Designing a minibinder for 3-dehydroquinate dehydratase from Actinomycetes

Target sequence: MRQSDSEAQLLDWIHQAADAAEPVILNAGGLTHTSVALRDACAELSAPLIEVHISNVHAREEFRRHSYLSPIATGVIVGLGIQGYLLALRYLAEHVGT

Starting binder sequence: SRYRLIIFIPMIVGGKPIEVVLLYVGDKDDSRSIDEIRDEILETLEKAFSKDEEPGIIIRLEVEEIDDN

In silico complex, binder last:
Amino acid sequence: MRQSDSEAQLLDWIHQAADAAEPVILNAGGLTHTSVALRDACAELSAPLIEVHISNVHAREEFRRHSYLSPIATGVIVGLGIQGYLLALRYLAEHVGT
Amino acid sequence: SRYRLIIFIPMIVGGKPIEVVLLYVGDKDDSRSIDEIRDEILETLEKAFSKDEEPGIIIRLEVEEIDDN
């Protein structure tokens, strides 16, 4: 129940970003590996999407290596901790609107 | 997951307003609270985009937390 409610709210935020043509930095946690609905919502984004994971998913369980988001993301940042968000934001600051 | 965070990052880059949406669902294996994650993200971003480091970029962080309450 809570997982479904949480995903619905996340999808709503992504739809709002798509409507506003806003770039998105997304750490979807476990939904990255499990949610086709999230992938479909993200596919509606017209501005860049940066997928971020704090940990290096390639050094973890095999299922964490598959991302529904990576085929549609502008880029993917993994394993750099909170600094991954900074790198994503710097990229967007330099490339959005050009 | 109970950890859901949305941060709206309005910026001015080269005189152009843009808004970036940061969405964080969180990892159950992370021992940090949502408040600690929020504070660490905000502190990291504010340090990096200070006026001295990026003079053409102005950010104002607005945070909205998604709560199960």

All structures and binding effects here are inferred by computation, not observed in experiments.

Problem: The starting design has no reliable modelled position on the target, so Leu23, in the binder's second strand, has no assignable contacts. Does Leu23→Ile sacrifice predicted binding strength?

Solution: No, predicted strength improves, and this becomes the best design so far. Ile23 rests against the target's Leu10, Ile14 and Leu26, and its backbone hydrogen-bonds to that of the target's Ile25 and Asn27. Isoleucine branches next to the backbone, which favors strands and may help the two proteins pair edge to edge.

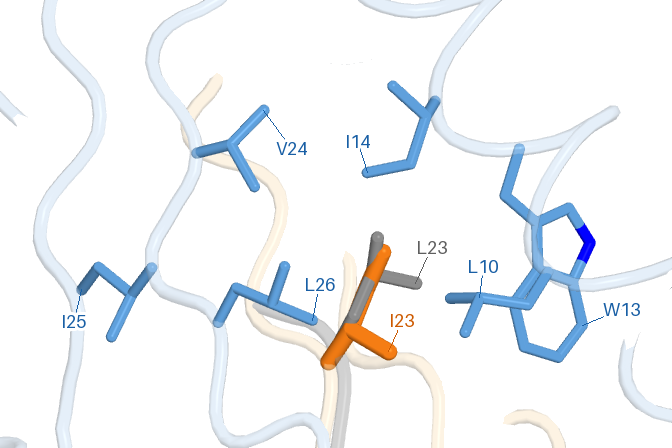
Leu23→Ile, with the old side chain gray, the new one orange and target residues, including Leu10, Ile14 and Leu26, blue. In every panel, a dashed line is a polar contact in that particular model; some don't hold up in repeat predictions, and the text doesn't count them.

Problem: Ile66, in the binder's third strand, touches the target's Gln9 and Trp13. Is Ile66→Glu worth synthesizing for tighter binding?

Solution: Probably not; predicted binding is about the same, so Ile66 stays. Glu66 lies against the target's Arg2 and Ser4 instead. Trading contacts at no clear cost suggests a tolerant position.

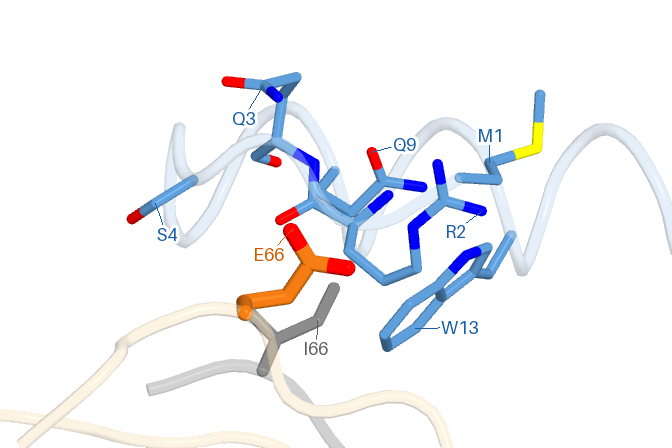
Ile66→Glu, with the target's Arg2, Ser4, Gln9 and Trp13.

Problem: Thr44, on the binder's helix, meets the target's Ile82 and Leu86. Is modelled binding worse or better with Thr44→Leu?

Solution: Worse, and the swap is dropped. The binder no longer settles convincingly on the target. Although leucine matches these greasy neighbors chemically, it may be too bulky for the space.

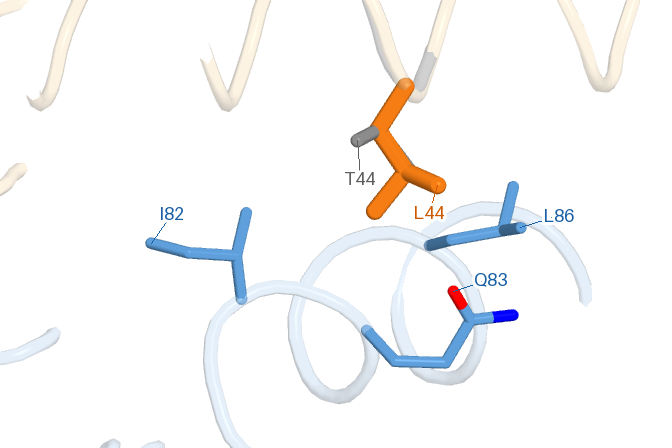
Thr44→Leu, with the target's Ile82 and Leu86.

Problem: The binder's Ile66 still lies against the target's Gln9 and Trp13. How does Ile66→Val fare against the best design so far?

Solution: It fares about equally in the prediction and is not adopted. The shorter valine keeps Trp13 but loses Gln9. As with glutamate, little seems to depend on this side chain.

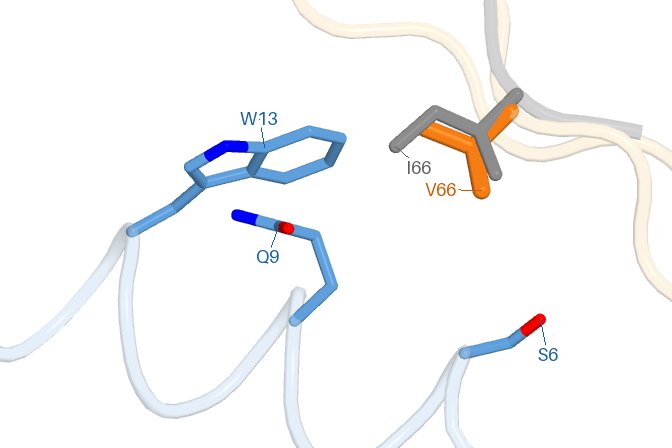
Ile66→Val, with the target's Gln9 and Trp13.

Problem: Ile9, in the binder's first strand, contacts the target's Leu89. Is predicted binding diminished by Ile9→Lys?

Solution: Yes, it is diminished, so Ile9 remains. The candidate has no dependable binding arrangement. Lysine probably brings a charge to a nonpolar patch, where shedding its surrounding water is costly.

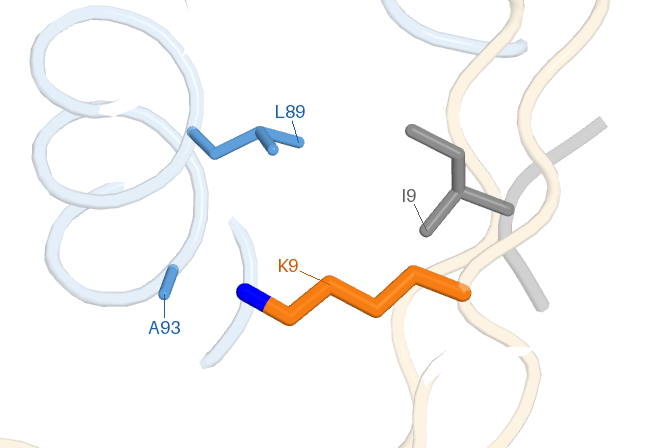
Ile9→Lys, with the target's Leu89 and Ala93.

Problem: Val20, in the binder's second strand, nestles among the target's Pro23, Ile25, Leu89 and Leu92. Does Val20→Leu sacrifice computed binding strength?

Solution: Yes, a great deal of it, and Val20 is retained. The binder's placement becomes uncertain. Both residues are hydrophobic, so shape is the likely cause: leucine is longer and less suited to a strand, and may overfill this pocket.

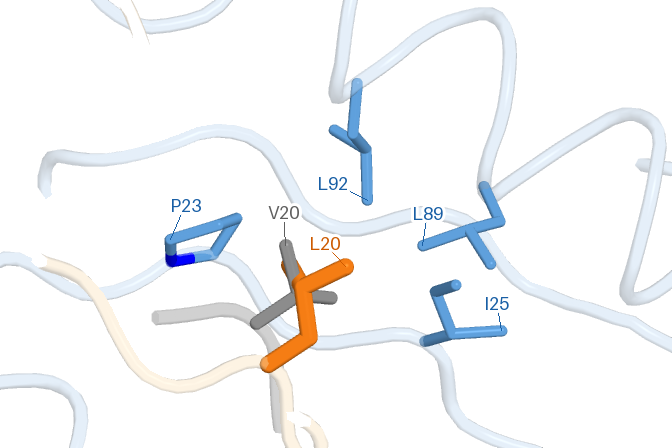
Val20→Leu, with the target's Pro23, Ile25, Leu89 and Leu92.

Problem: Arg4, in the binder's first strand, touches and hydrogen-bonds to the target's Ser6. Is Arg4→Tyr worth making if the goal is tighter binding?

Solution: Yes, likely so; predicted binding improves, and this is now the best design so far. Tyr4 gives up the hydrogen bond but covers the target's Ser6, Leu10 and Trp13. A large uncharged side chain probably suits this mostly nonpolar helix face better. Elsewhere, the binder's Arg2 reaches the target's Leu31, while the binder's Asp29 loses its salt bridge to the target's Arg60.

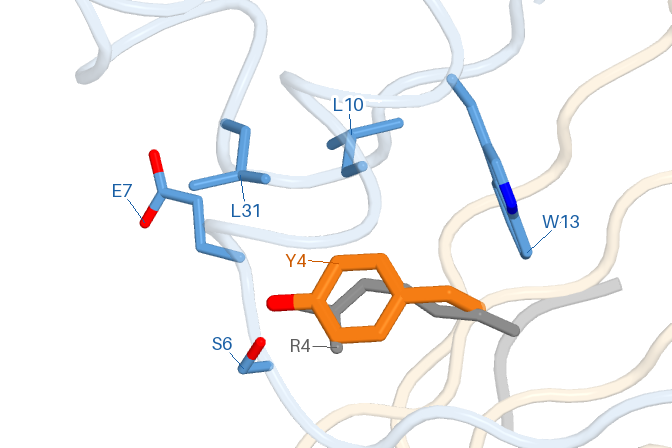
Arg4→Tyr, with the target's Ser6, Leu10, Trp13 and Leu31.

Problem: The binder's Ile23 now touches the target's Leu10, Trp13, Ile14 and Leu26. Is predicted binding worse or better with Ile23→Val?

Solution: Worse, so Ile23 stays. Val23 keeps the backbone hydrogen bonds and the contact with Leu26, but falls short of Leu10, Trp13 and Ile14. Taken with the original leucine, this suggests that the site needs both isoleucine's branching and its reach.

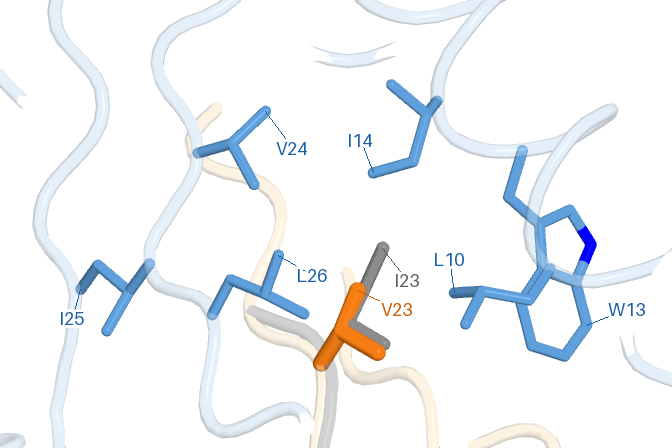
Ile23→Val, with the target's Leu10, Trp13, Ile14 and Leu26.

Problem: Ile6, in the binder's first strand, leans on the target's Trp13. How does Ile6→Trp compare with the best design so far?

Solution: It fares far better in the prediction and takes over as the best design so far. Trp6 has the same partner, so the contacts alone do not explain the size of the gain, though a broad aromatic ring may cover Trp13 more fully. The binder's Val25 also gains the target's Leu10, while the binder's Val13 leaves the target's Ala93.

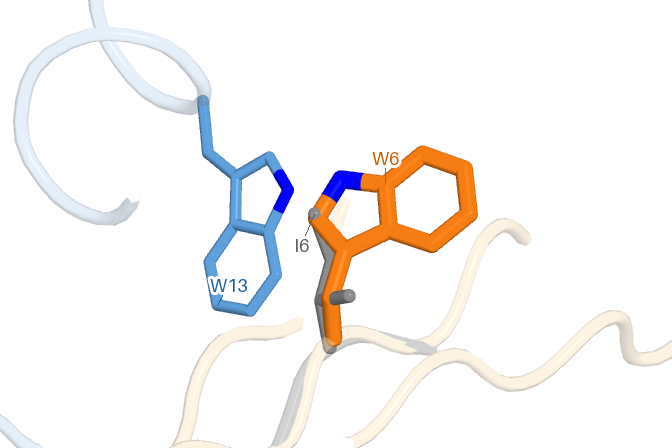
Ile6→Trp, with the target's Trp13.

Problem: Phe49, on the binder's helix, lies against the target's Leu86, Leu89 and Arg90. Is modelled binding diminished by Phe49→Glu?

Solution: Yes, greatly, and the swap is discarded. Glu49 finds no lasting partner, even with Arg90 nearby. The binder's Leu45 and Ala48 lose the target's Leu86, and its Ile41 loses the target's Ile82. New contacts, such as Leu45 with the target's Tyr85, do not compensate. The ring probably anchors the helix on this hydrophobic surface.

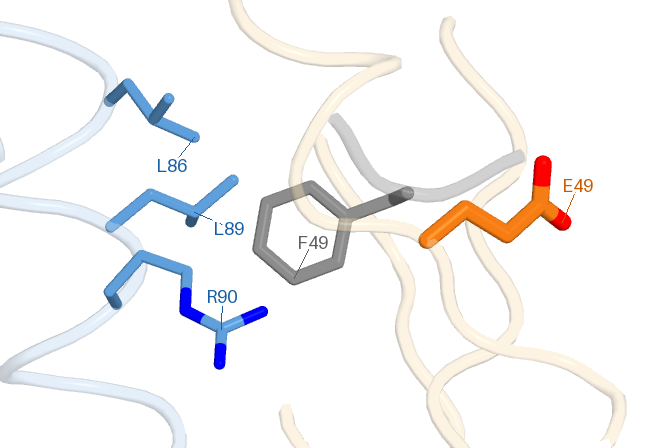
Phe49→Glu, with the target's Leu86, Leu89 and Arg90.

Problem: Ser1, at the binder's N-terminus, makes no consistent contact with the target. Does Ser1→Val sacrifice predicted strength?

Solution: Yes, and by a large margin, so Ser1 is kept. Val1 has no stable partner either, while the binder's Val13 and Glu64 pick up the target's Ala93 and Trp13, respectively. These contacts leave the drop unexplained.

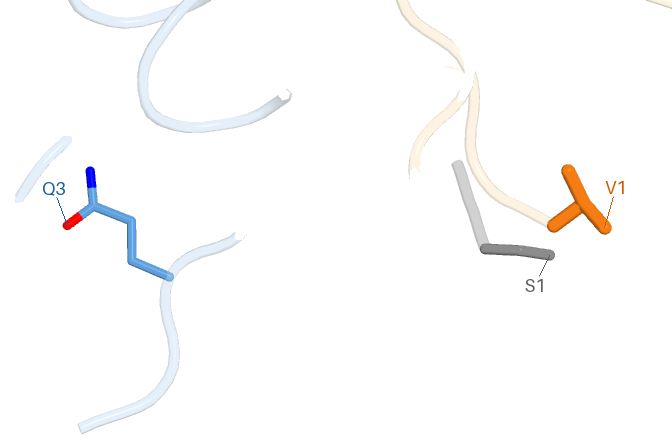
Ser1→Val, with the target's Gln3.

Problem: The binder's Tyr4 spans the target's Ser6, Leu10 and Trp13. Is Tyr4→Thr worth synthesizing for a tighter binder?

Solution: No, it is predicted to bind far worse and is set aside. Thr4 reaches only Trp13, and the binder's Ile23 loses its own contact with that residue. Threonine is probably too small and polar to cover this face.

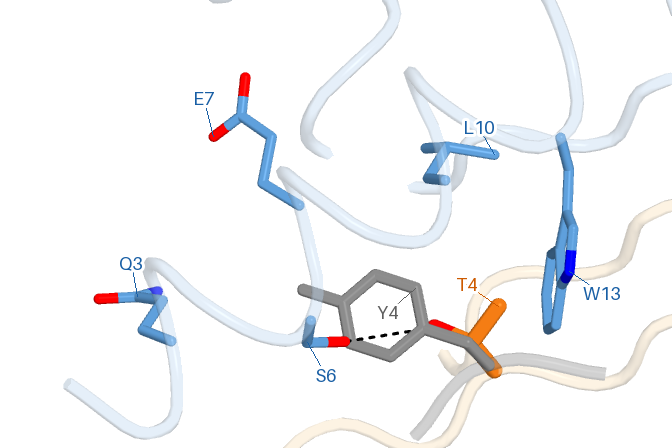
Tyr4→Thr, with the target's Ser6, Leu10 and Trp13.

Problem: With the binder's Tyr4 still on the target's Ser6, Leu10 and Trp13, is computed binding worse or better with Tyr4→Leu?

Solution: Neither; it is about unchanged, and Tyr4 stays. Leu4 touches the target's Ser6, Gln9 and Trp13, and the binder's Arg2 gains a hydrogen bond to Ser6. The binder's Ile23 and Ile66 lose the target's Ile14 and Gln9, respectively. Nonpolar bulk appears sufficient here, even without a ring.

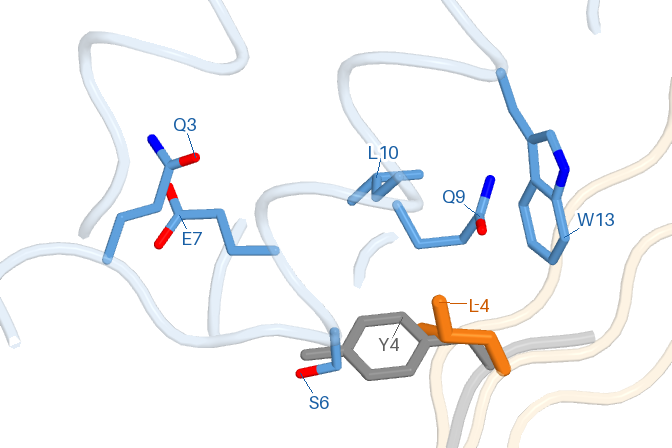
Tyr4→Leu, with the target's Ser6, Gln9, Leu10 and Trp13.

Problem: The binder's Ile23 sits among the target's Leu10, Trp13, Ile14 and Leu26, its backbone paired with Ile25 and Asn27. How does Ile23→Glu fare against the best design so far?

Solution: It fares far worse in the prediction and is not kept. No trustworthy placement remains. Burying a carboxylate among these nonpolar residues is likely costly and may disrupt the strand pairing too.

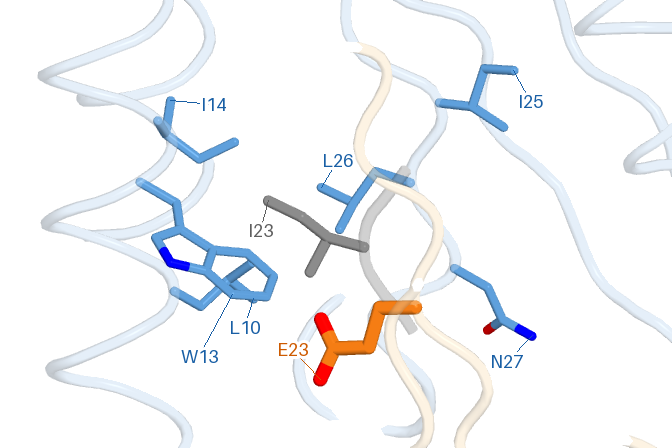
Ile23→Glu, with the target's Leu10, Trp13, Ile14 and Leu26.

Problem: The binder's Tyr4 brings a ring bearing a hydroxyl to the target's Ser6, Leu10 and Trp13. Is predicted binding diminished by Tyr4→Phe?

Solution: No, it is essentially undiminished, but without a clear gain Tyr4 remains. Phe4 meets the same residues, so the hydroxyl seems dispensable, in agreement with the leucine result.

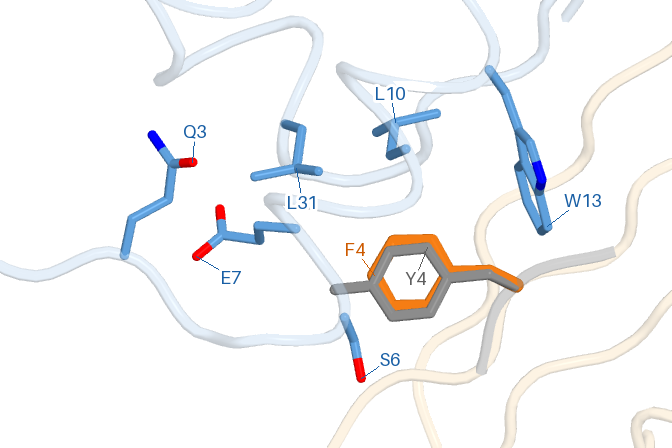
Tyr4→Phe, with the target's Ser6, Leu10 and Trp13.

Problem: The binder's Trp6 rests on the target's Trp13. Does Trp6→Phe sacrifice modelled binding strength?

Solution: No, modelled strength is roughly preserved, and Trp6 stays. Phe6 also contacts Trp13, as does the binder's Glu64 now. Since either ring serves and isoleucine does much less well, a flat aromatic face is probably what matters.

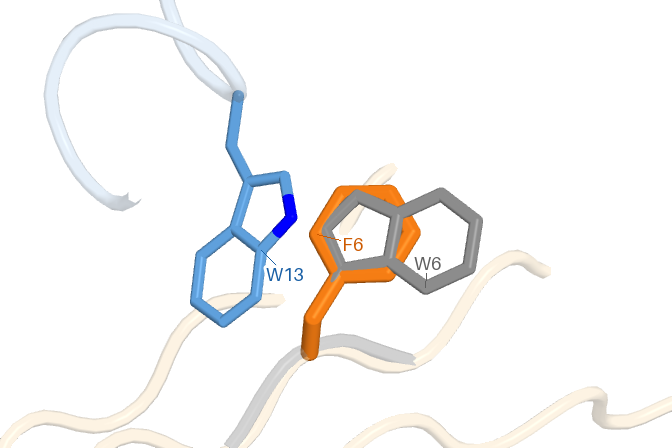
Trp6→Phe, with the target's Trp13.

The best design overall carries Leu23→Ile, Arg4→Tyr and Ile6→Trp. It is predicted to bind far better than the start, with a confidently modelled interface.

Final binder sequence: SRYYLWIFIPMIVGGKPIEVVLIYVGDKDDSRSIDEIRDEILETLEKAFSKDEEPGIIIRLEVEEIDDN

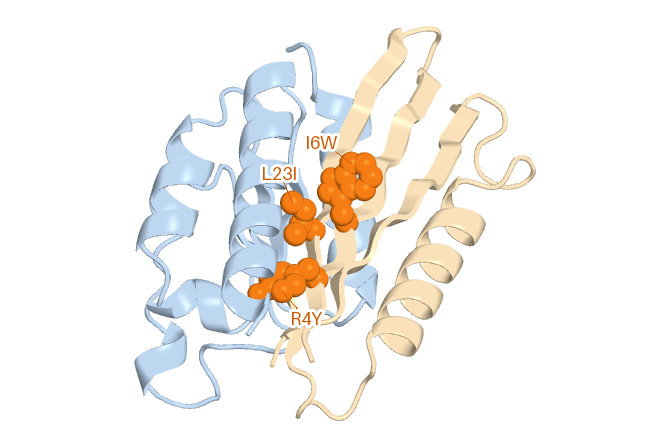
The whole final complex, with the target pale blue, the binder pale orange and the side chains that differ from the start as orange spheres.

The predictions favor a binder that pairs a strand with the target's edge and packs hydrophobic side chains on both sides of it. The binder's Val21, Ile23 and Val25 supply backbone hydrogen bonds to the target's Pro23, Ile25 and Asn27. Along that strand, isoleucine is favored at binder position 23 over leucine, valine or glutamate, and valine at position 20 over leucine.

On the target helix bearing Leu10 and Trp13, the predictions favor a sizeable, largely nonpolar residue at binder position 4 (tyrosine, phenylalanine or leucine) and an aromatic one at position 6 (tryptophan or phenylalanine). Position 66 is permissive. On the helix bearing the target's Ile82, Leu86 and Leu89, they favor the binder's hydrophobic Ile9 and Phe49 and its compact Thr44.

They weigh against charges at binder positions 4, 9, 23 and 49, extra bulk at 20 and 44, and small side chains at 4 and 23. They also disfavor valine at position 1, for reasons the contacts do not reveal.